The target was a NodB homology domain-containing protein from Plectosphaerellaceae.

Target sequence: MYTSTVLGLLALTATTLTAPTALHLRDSTPPFPARHRRAPALGQTLYSCVNPGQVALTYDDGPYTFTSSLLDVLDEEGVTATFFLTGSNFGREMTSDPWSAIVQRTYAAGHQIASHTYTHPDLSALTPAARAAEMAANDDAFRAILGFAPRYMRAPFLSCDAACAADMAALGFHIVDASIDTKDFEHNQYGTVPVAAAKFDAELGWDPAVDSAIVLAHDVHETTVSVLTRHMISTLRARGFRAVTVGECLGDSPDGWYKA

Starting minibinder sequence: RRRRFDDDDDDFDEQFAAIMMKLMDSFERAGADPLDLSAAFYFFYKAFDDDDDDYDELAEEIAAKMKPEYRPIFLKFVDILDDNDDFFDDLD

Predicted complex (target, then binder):
Amino acid sequence: MYTSTVLGLLALTATTLTAPTALHLRDSTPPFPARHRRAPALGQTLYSCVNPGQVALTYDDGPYTFTSSLLDVLDEEGVTATFFLTGSNFGREMTSDPWSAIVQRTYAAGHQIASHTYTHPDLSALTPAARAAEMAANDDAFRAILGFAPRYMRAPFLSCDAACAADMAALGFHIVDASIDTKDFEHNQYGTVPVAAAKFDAELGWDPAVDSAIVLAHDVHETTVSVLTRHMISTLRARGFRAVTVGECLGDSPDGWYKA
Amino acid sequence: RRRRFDDDDDDFDEQFAAIMMKLMDSFERAGADPLDLSAAFYFFYKAFDDDDDDYDELAEEIAAKMKPEYRPIFLKFVDILDDNDDFFDDLD
């Protein structure tokens, strides 16, 4: 493909043509109420919401040094999000101060807590016993902090092959992927974070009556917290979406998000 | 080549981000409409990500739906995109 003057030869695509018409929806109605109330099936990798008009902002790898600032931003915006947390990562233990207090604050603020394994390994590269040990160690950490453990998880590197998925189902986990990967970890400088912002804007739908998203970001990056998160909230609201937790966007009640 | 910002060209990602920051600044000075800004970001990301060349119609459709104060700003940046010689000089 030749990139210069040939940009004017783009063939019509259904998604491209429908996006501009959504601009007429400047006075969008309030977000739709949730229509689905069934927990998702175990072992199925979940890429997008079942409830239209909802966007689940999600943050992997924490808690870490910017997580408290993210909680401030989300509180100021009046938004709930979902946090996929690691037990032993970045040279810290989640059960230690100040990380355990940050996890407690996250839950108390109404955000959803979910598991991202204990040490962040590629689960597809592990044996079944090693997978189970990773998830159990993280469950133990959550129980020490909160008194319960999550039923939702995301695999490091989004790497969960068929054997991994079968093991997660047997362990009682819902497996969450994403429909929008912001690539914020590749654009984590103030001079490059607009690339992640533009990717989000390009990939989010325009019609809250039918569109939804599960969005992957990483709050271990300063620019995700201080720039990208507010941008995503501004865009999704301008397009008539509502930010919710993964569990809500999948029609699962809060009683289904956790286990003893 | 410019279908997406890949790892092989870090200068390209920085140039795209600089253009988007100048666009955002120009929109903010004109009153900052999040919907119109996001439509502009949508356009430029698609134009850089997609190998196909039919973005002129998309630019016209987006511009026609923008508030009048943003239309000339958006179209100026579209014209800068069509001129590959020097994006930064044209933005100053």

All structures and changes in binding described here were predicted, not measured.

## Design 1: A loop and helix 3

The variant carrying D53I and L58M was predicted to bind more weakly than the starting design, which remained the reference. Binder L58, in helix 3, had rested against target P20, while the loop residue D53 had no lasting contact. The variant could not be placed reliably on the target, so the contacts did not reveal which edit was responsible.

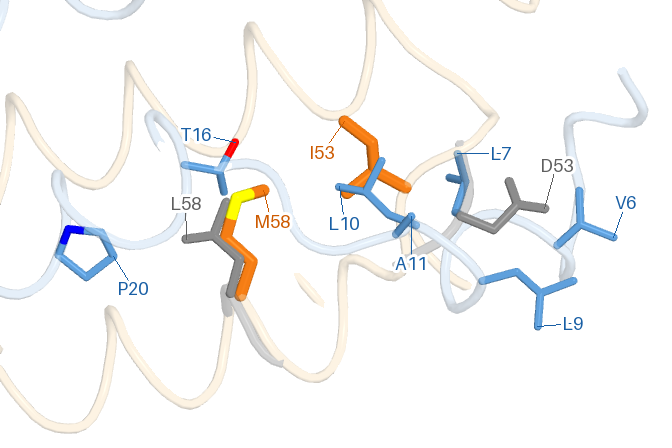
D53I and L58M near target residues including T16 and P20, with old side chains in gray, new ones in orange and target residues in blue. These views use one predicted model apiece and draw its polar contacts as dashes; a bond that most other predictions lack is treated as absent in the text.

## Design 2: Neighboring pairs in helices 1 and 2

Together, M20I, M21F, F41L and Y42H seemed to enhance predicted affinity. In binder helix 1, I20 settled against target P194, which M20 had only grazed, and F21 kept the contact that M21 had made with the same proline. A proline ring offers a nonpolar surface suited to both branched and aromatic side chains.

In helix 2, the smaller L41 kept target A198 and D201 but gave up A197 and H231. Binder H42 kept target A202 and W206 but left A19. The pose shifted, and binder M24 replaced A17 against target P194. A closer fit around that proline may have helped, although no edit was tested alone. All four were carried forward in the new reference.

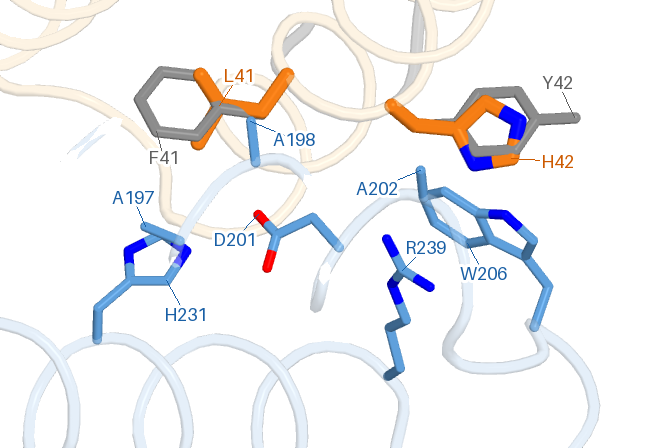
Y42H and F41L with target A197, A198, D201, A202, W206 and H231.

## Design 3: Positions 16, 24, 35 and 45

When F16Q, M24A, L35E and Y45M were applied, computed binding went down sharply. In the reference, binder F16 had touched target V195, and binder M24 had touched target P194. From helix 2, L35 had met target W206, A238 and R239, while Y45 lay across target A198, K199 and A202. The edits removed rings, shortened a side chain or added polarity at these sites, plausibly stripping away too much nonpolar packing. No dependable pose emerged, and the edits were dropped.

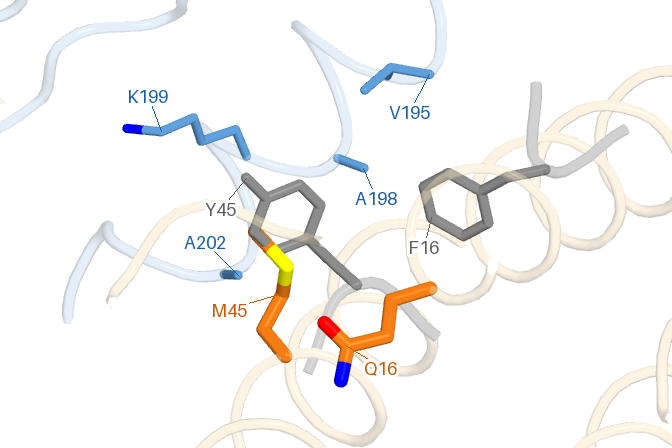
Y45M and F16Q beside target V195, A198, K199 and A202.

## Design 4: Helices 1, 2 and 4

Introducing M24W, H42A, Y45E and I73L brought a steep decline in predicted binding. Alanine at binder position 42 could hardly have covered target A202 and W206 as histidine had, and Y45E put a charge where a ring had covered target A198 and A202. M24W added bulk at a site facing target P194, whereas binder I73 had made no consistent contact. The variant's placement was uncertain, so these explanations were only inferences. The reference stood.

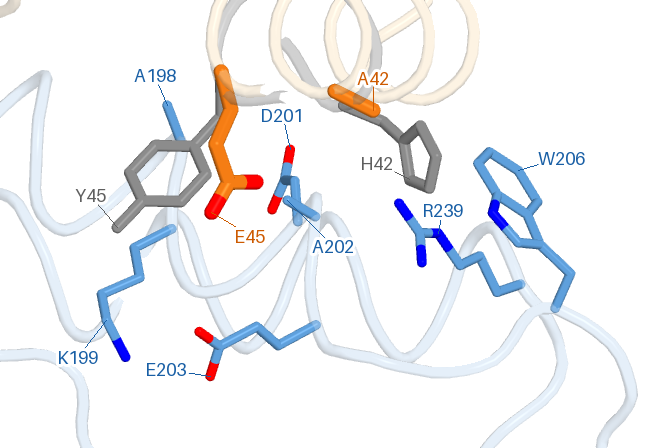
Y45E and H42A with target A198, K199, A202 and W206.

## Design 5: Positions 12, 42, 45 and 53

With F12R, H42G, Y45K and D53L in place, the target was predicted to be engaged far worse than by the reference. Binder F12 and D53 had no stable partners on the target, but H42 and Y45 had both met target A202, and both rings were again removed. Glycine may also have loosened helix 2, since it favors a flexible backbone. The variant had no reliable pose, and none of its edits was kept.

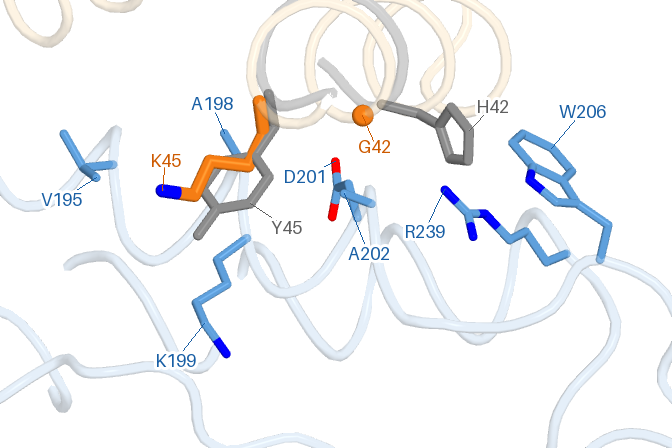
Y45K and H42G near target A198, K199, D201, A202 and W206.

## Design 6: The N-terminal loop and helix 2

F5Y and P34V likely left complex formation about the same, according to the prediction. Neither aromatic residue at binder position 5 held a contact with the target. Binder V34 leaned on target A238, where P34 had only brushed target S234 and A238, but the pose moved and binder M24 lost target P194. The gain and loss may have offset each other. The reference was unchanged.

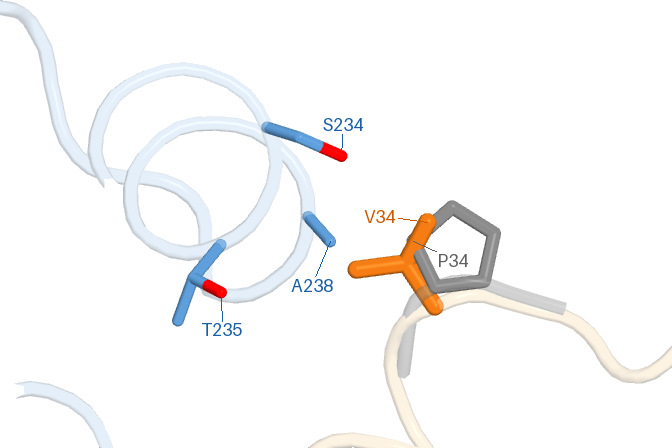
P34V beside target S234, T235 and A238.

## Design 7: Branched side chains and a charge reversal

The variant with F5I, I20V, L41I and K46E was predicted to bind much more weakly than the reference. I20V shortened the side chain facing target P194, and L41I moved a branch closer to the backbone opposite target A198 and D201. K46E reversed a charge that had lightly touched target A202, possibly an unwelcome change near the acidic target D201. Binder F5 had no persistent contact. Without a trustworthy pose these effects could not be separated, and the edits were discarded.

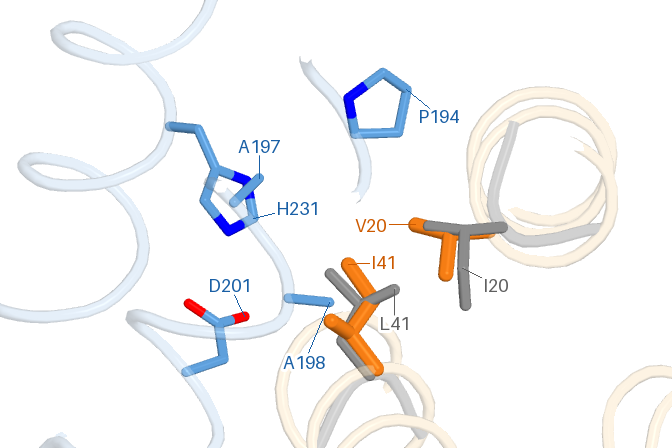
L41I and I20V with target P194, A198, D201 and H231.

## Design 8: Smaller side chains

A17G, I20V, S38A and Y45I seemed to diminish predicted affinity greatly. Binder S38 had formed hydrogen bonds with target D201 and R239, which an alanine side chain cannot make. The other edits trimmed side chains facing target T192, P194 and the patch of A198, K199 and A202. Both polar and nonpolar losses could therefore have contributed. No convincing complex was obtained, and the reference was retained.

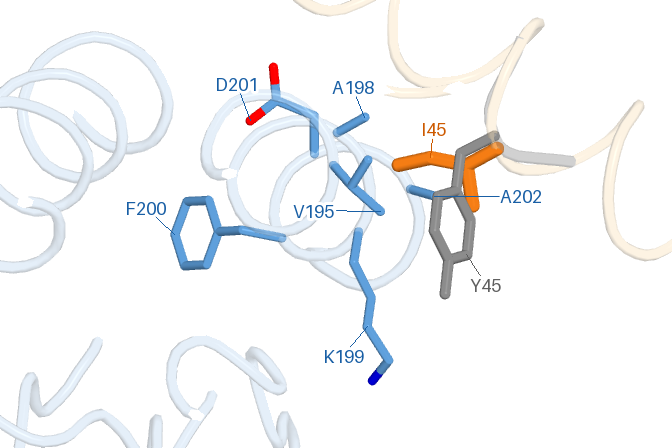
Y45I near target V195, A198, K199 and A202.

## Design 9: Tyrosines in helix 2

Once L35Y and L41Y were applied, computed binding fell a long way. Yet binder Y35 still touched target W206, A238 and R239, and binder Y41 added target H231 to A198 and D201. Elsewhere, binder K46 and K65 gained target A202 and W206, respectively, while binder M24 lost target P194.

The contacts did not explain so large a drop. The tyrosines may have fitted less comfortably than the leucines, a reminder that touching more of the target need not help. Neither edit was kept.

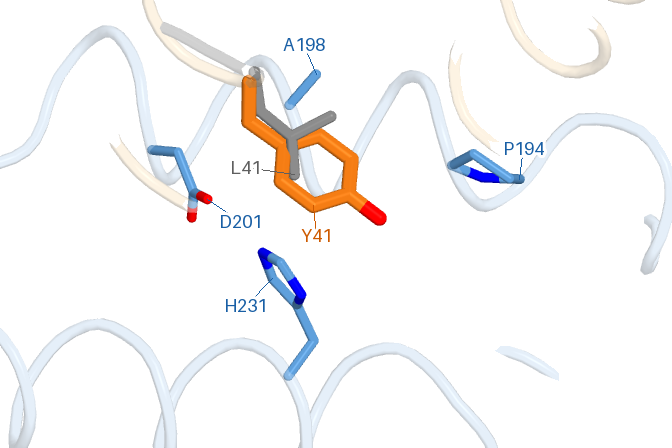
L41Y with target P194, A198, D201 and H231.

## Design 10: Positions 5 and 21

Introducing F5W and F21S gave a decline in predicted binding. Binder position 5 again held no regular contact. Binder F21 had pressed against target P194, whereas the small, polar S21 only skimmed it in a shifted pose. Reduced cover over the proline was the likelier cause, although F5W could not be excluded. The reference stayed as it was.

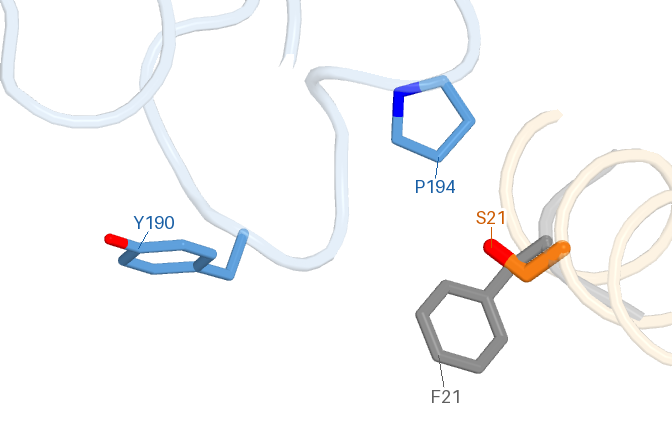
F21S beside target Y190 and P194.

## Design 11: Positions 16, 35, 41 and 45

With F16L, L35I, L41F and Y45H in place, modelled engagement of the target was far poorer than for the reference. The first three edits preserved nonpolar character but changed the shapes presented to target V195, W206 and A198, respectively. Y45H offered a smaller, more polar ring to target A198, K199 and A202. The result suggested that broadly similar chemistry was not enough, though there was no secure pose to confirm a poor fit. The edits were set aside.

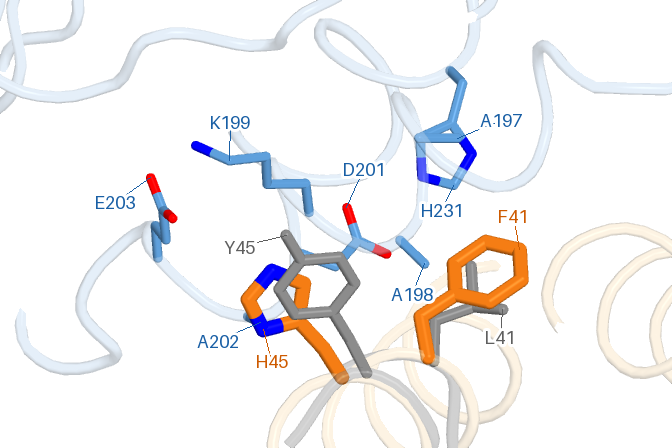
Y45H and L41F near target A198, K199, D201, A202 and H231.

## Design 12: Aromatic residues at 24 and 42

M24Y and H42F likely favored complex formation, as judged by the prediction. Binder Y24 kept target P194 and also reached target H231, both lying against it and forming a hydrogen bond. Tyrosine suited this site by combining a broad ring with a polar tip. Binder F42 met target A202 and W206, as H42 had.

As the pose adjusted, binder I20, F21 and L37 gained target V195, G191 and H231, respectively, and binder L35 lost target W206. The new hydrogen bond was a plausible contributor, but the edits were tested together. Both went into the new reference.

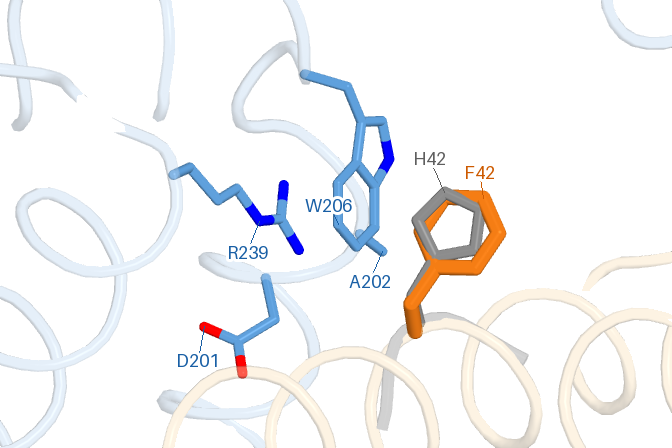
H42F with target D201, A202, W206 and R239.

## Design 13: Helices 1, 2 and 3

Against that reference, the variant with I20Y, Y24M, L35N and E57D was predicted to bind far more weakly. Y24M removed the side chain that had bonded to target H231, and I20Y may have crowded target P194 and V195. L35N made a residue facing target A238 polar, while binder E57 had no sustained contact. The variant's position on the target was unresolved, and its edits were not adopted.

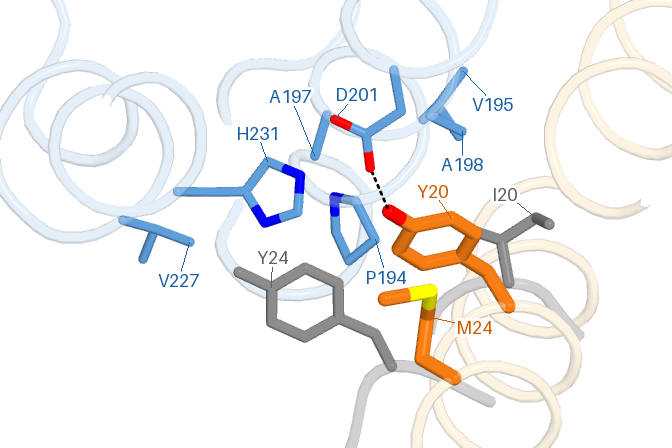
I20Y and Y24M beside target P194, V195 and H231.

## Design 14: Positions 20, 21, 24 and 42

I20M, F21M, Y24Q and F42Y appeared to cut computed affinity severely. Binder positions 20, 21 and 42 returned to their starting residues. In helix 1, flexible chains replaced the branched and aromatic group that had covered target G191, P194, V195 and H231, perhaps weakening its fit. F42Y added a hydroxyl at the site facing target A202 and W206. No clear pose was found, and the reference held.

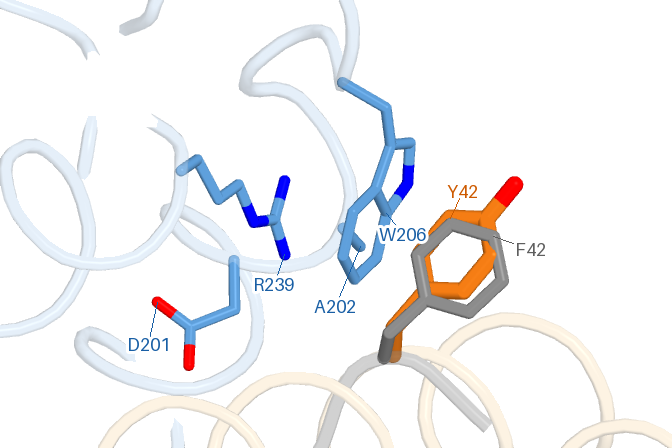
F42Y near target D201, A202, W206 and R239.

## Design 15: Glutamates for tyrosines

When Y24E and Y45E were applied, predicted binding dropped steeply. One ring had covered target P194 and H231, and the other target A198, K199 and A202. Glutamate might in principle pair with histidine or lysine, but it offers little nonpolar surface and is costly to bury. The variant had no dependable placement, suggesting that at least one ring was important. Both tyrosines were retained.

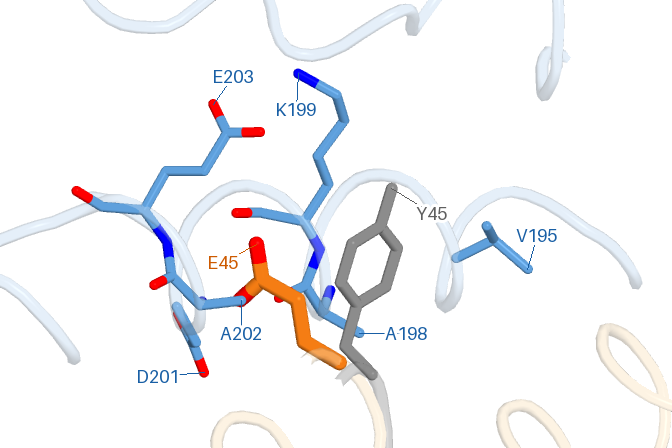
Y45E with target A198, K199, D201, A202 and E203.

## Design 16: Positions 33, 39, 42 and 63

Introducing D33E, A39L, F42H and A63L produced an improvement in predicted binding. Binder L39 rested on target W206, which A39 had scarcely reached. The restored binder H42 kept target A202 and W206 and formed a hydrogen bond to the backbone of target D201. Binder positions 33 and 63 had no lasting contact before or after.

The pose shifted, bringing binder P34, L35 and K46 against target S234, W206 and A202, respectively, while binder L37 left target H231. Fuller cover of the tryptophan and the added hydrogen bond were both plausible causes. Since H42F and its reversal each appeared in an improved design, neither residue was shown to be better on its own. All four edits entered the new reference.

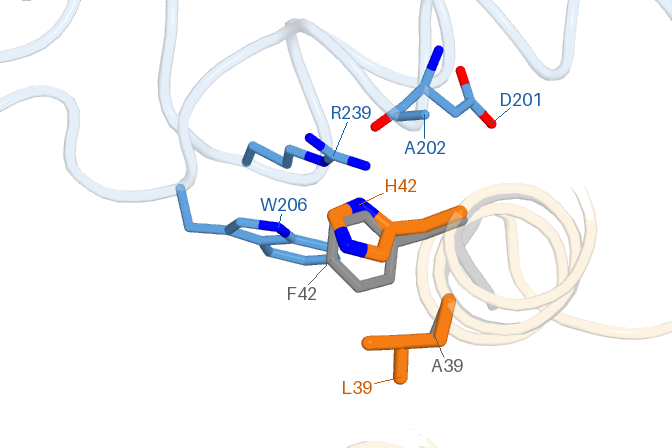
F42H and A39L beside target D201, A202, W206 and R239.

## Design 17: Along helix 2

With L35E, L41I, H42Y and Y45K in place, the target was expected to be engaged much less well than by the reference. L35E put a charge opposite target W206, and Y45K replaced a ring with a positive charge near target K199. H42Y removed the histidine that had bonded to the target D201 backbone, and L41I reshaped the side chain over target A198. Any of these could have hurt, and no reliable pose distinguished them. The edits were dropped.

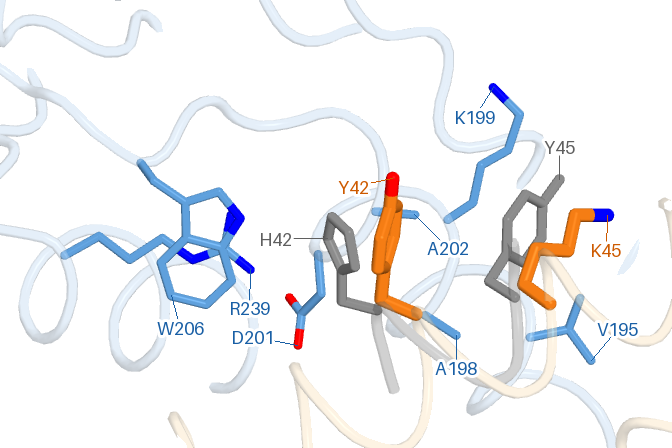
Y45K and H42Y with target A198, K199, D201, A202 and W206.

## The resulting binder

Design 16 was the best overall, with a confidently modelled interface and far better predicted binding than the start. It carried M20I, M21F, M24Y, D33E, A39L, F41L, Y42H and A63L.

Final sequence: RRRRFDDDDDDFDEQFAAIIFKLYDSFERAGAEPLDLSLALHFFYKAFDDDDDDYDELAEEILAKMKPEYRPIFLKFVDILDDNDDFFDDLD

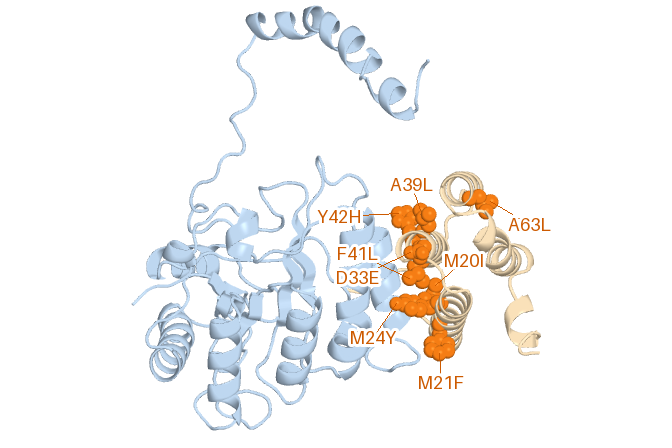
The whole final complex, with the target in pale blue, the binder in pale orange and side chains that differ from the start as orange spheres.

## What the predictions favored

The predictions favored two binder helices presenting mostly nonpolar side chains, supported by a few hydrogen bonds. In helix 1, this meant aromatic F16 and F21 and branched I20 over target G191, P194 and V195, with binder Y24 spanning target P194 and H231.

In helix 2, the favored arrangement had leucines at 35 and 39 against target W206 and a leucine at 41 over target A198 and D201. Small, polar binder S38 bonded to target D201 and R239. Histidine or phenylalanine at binder position 42 covered target A202 and W206, and binder Y45 lay across target A198, K199 and A202. Binder R3 also formed a salt bridge with target E186, though its value was untested.

Every design that replaced binder Y45 had much weaker predicted binding, as did every design that replaced L35. The predictions also disfavored designs that put charges at packing sites, shrank the side chains around target P194, or exchanged binder L41 for isoleucine or an aromatic residue. Because edits always came in groups, these were preferences among combinations, and no single residue's contribution was established.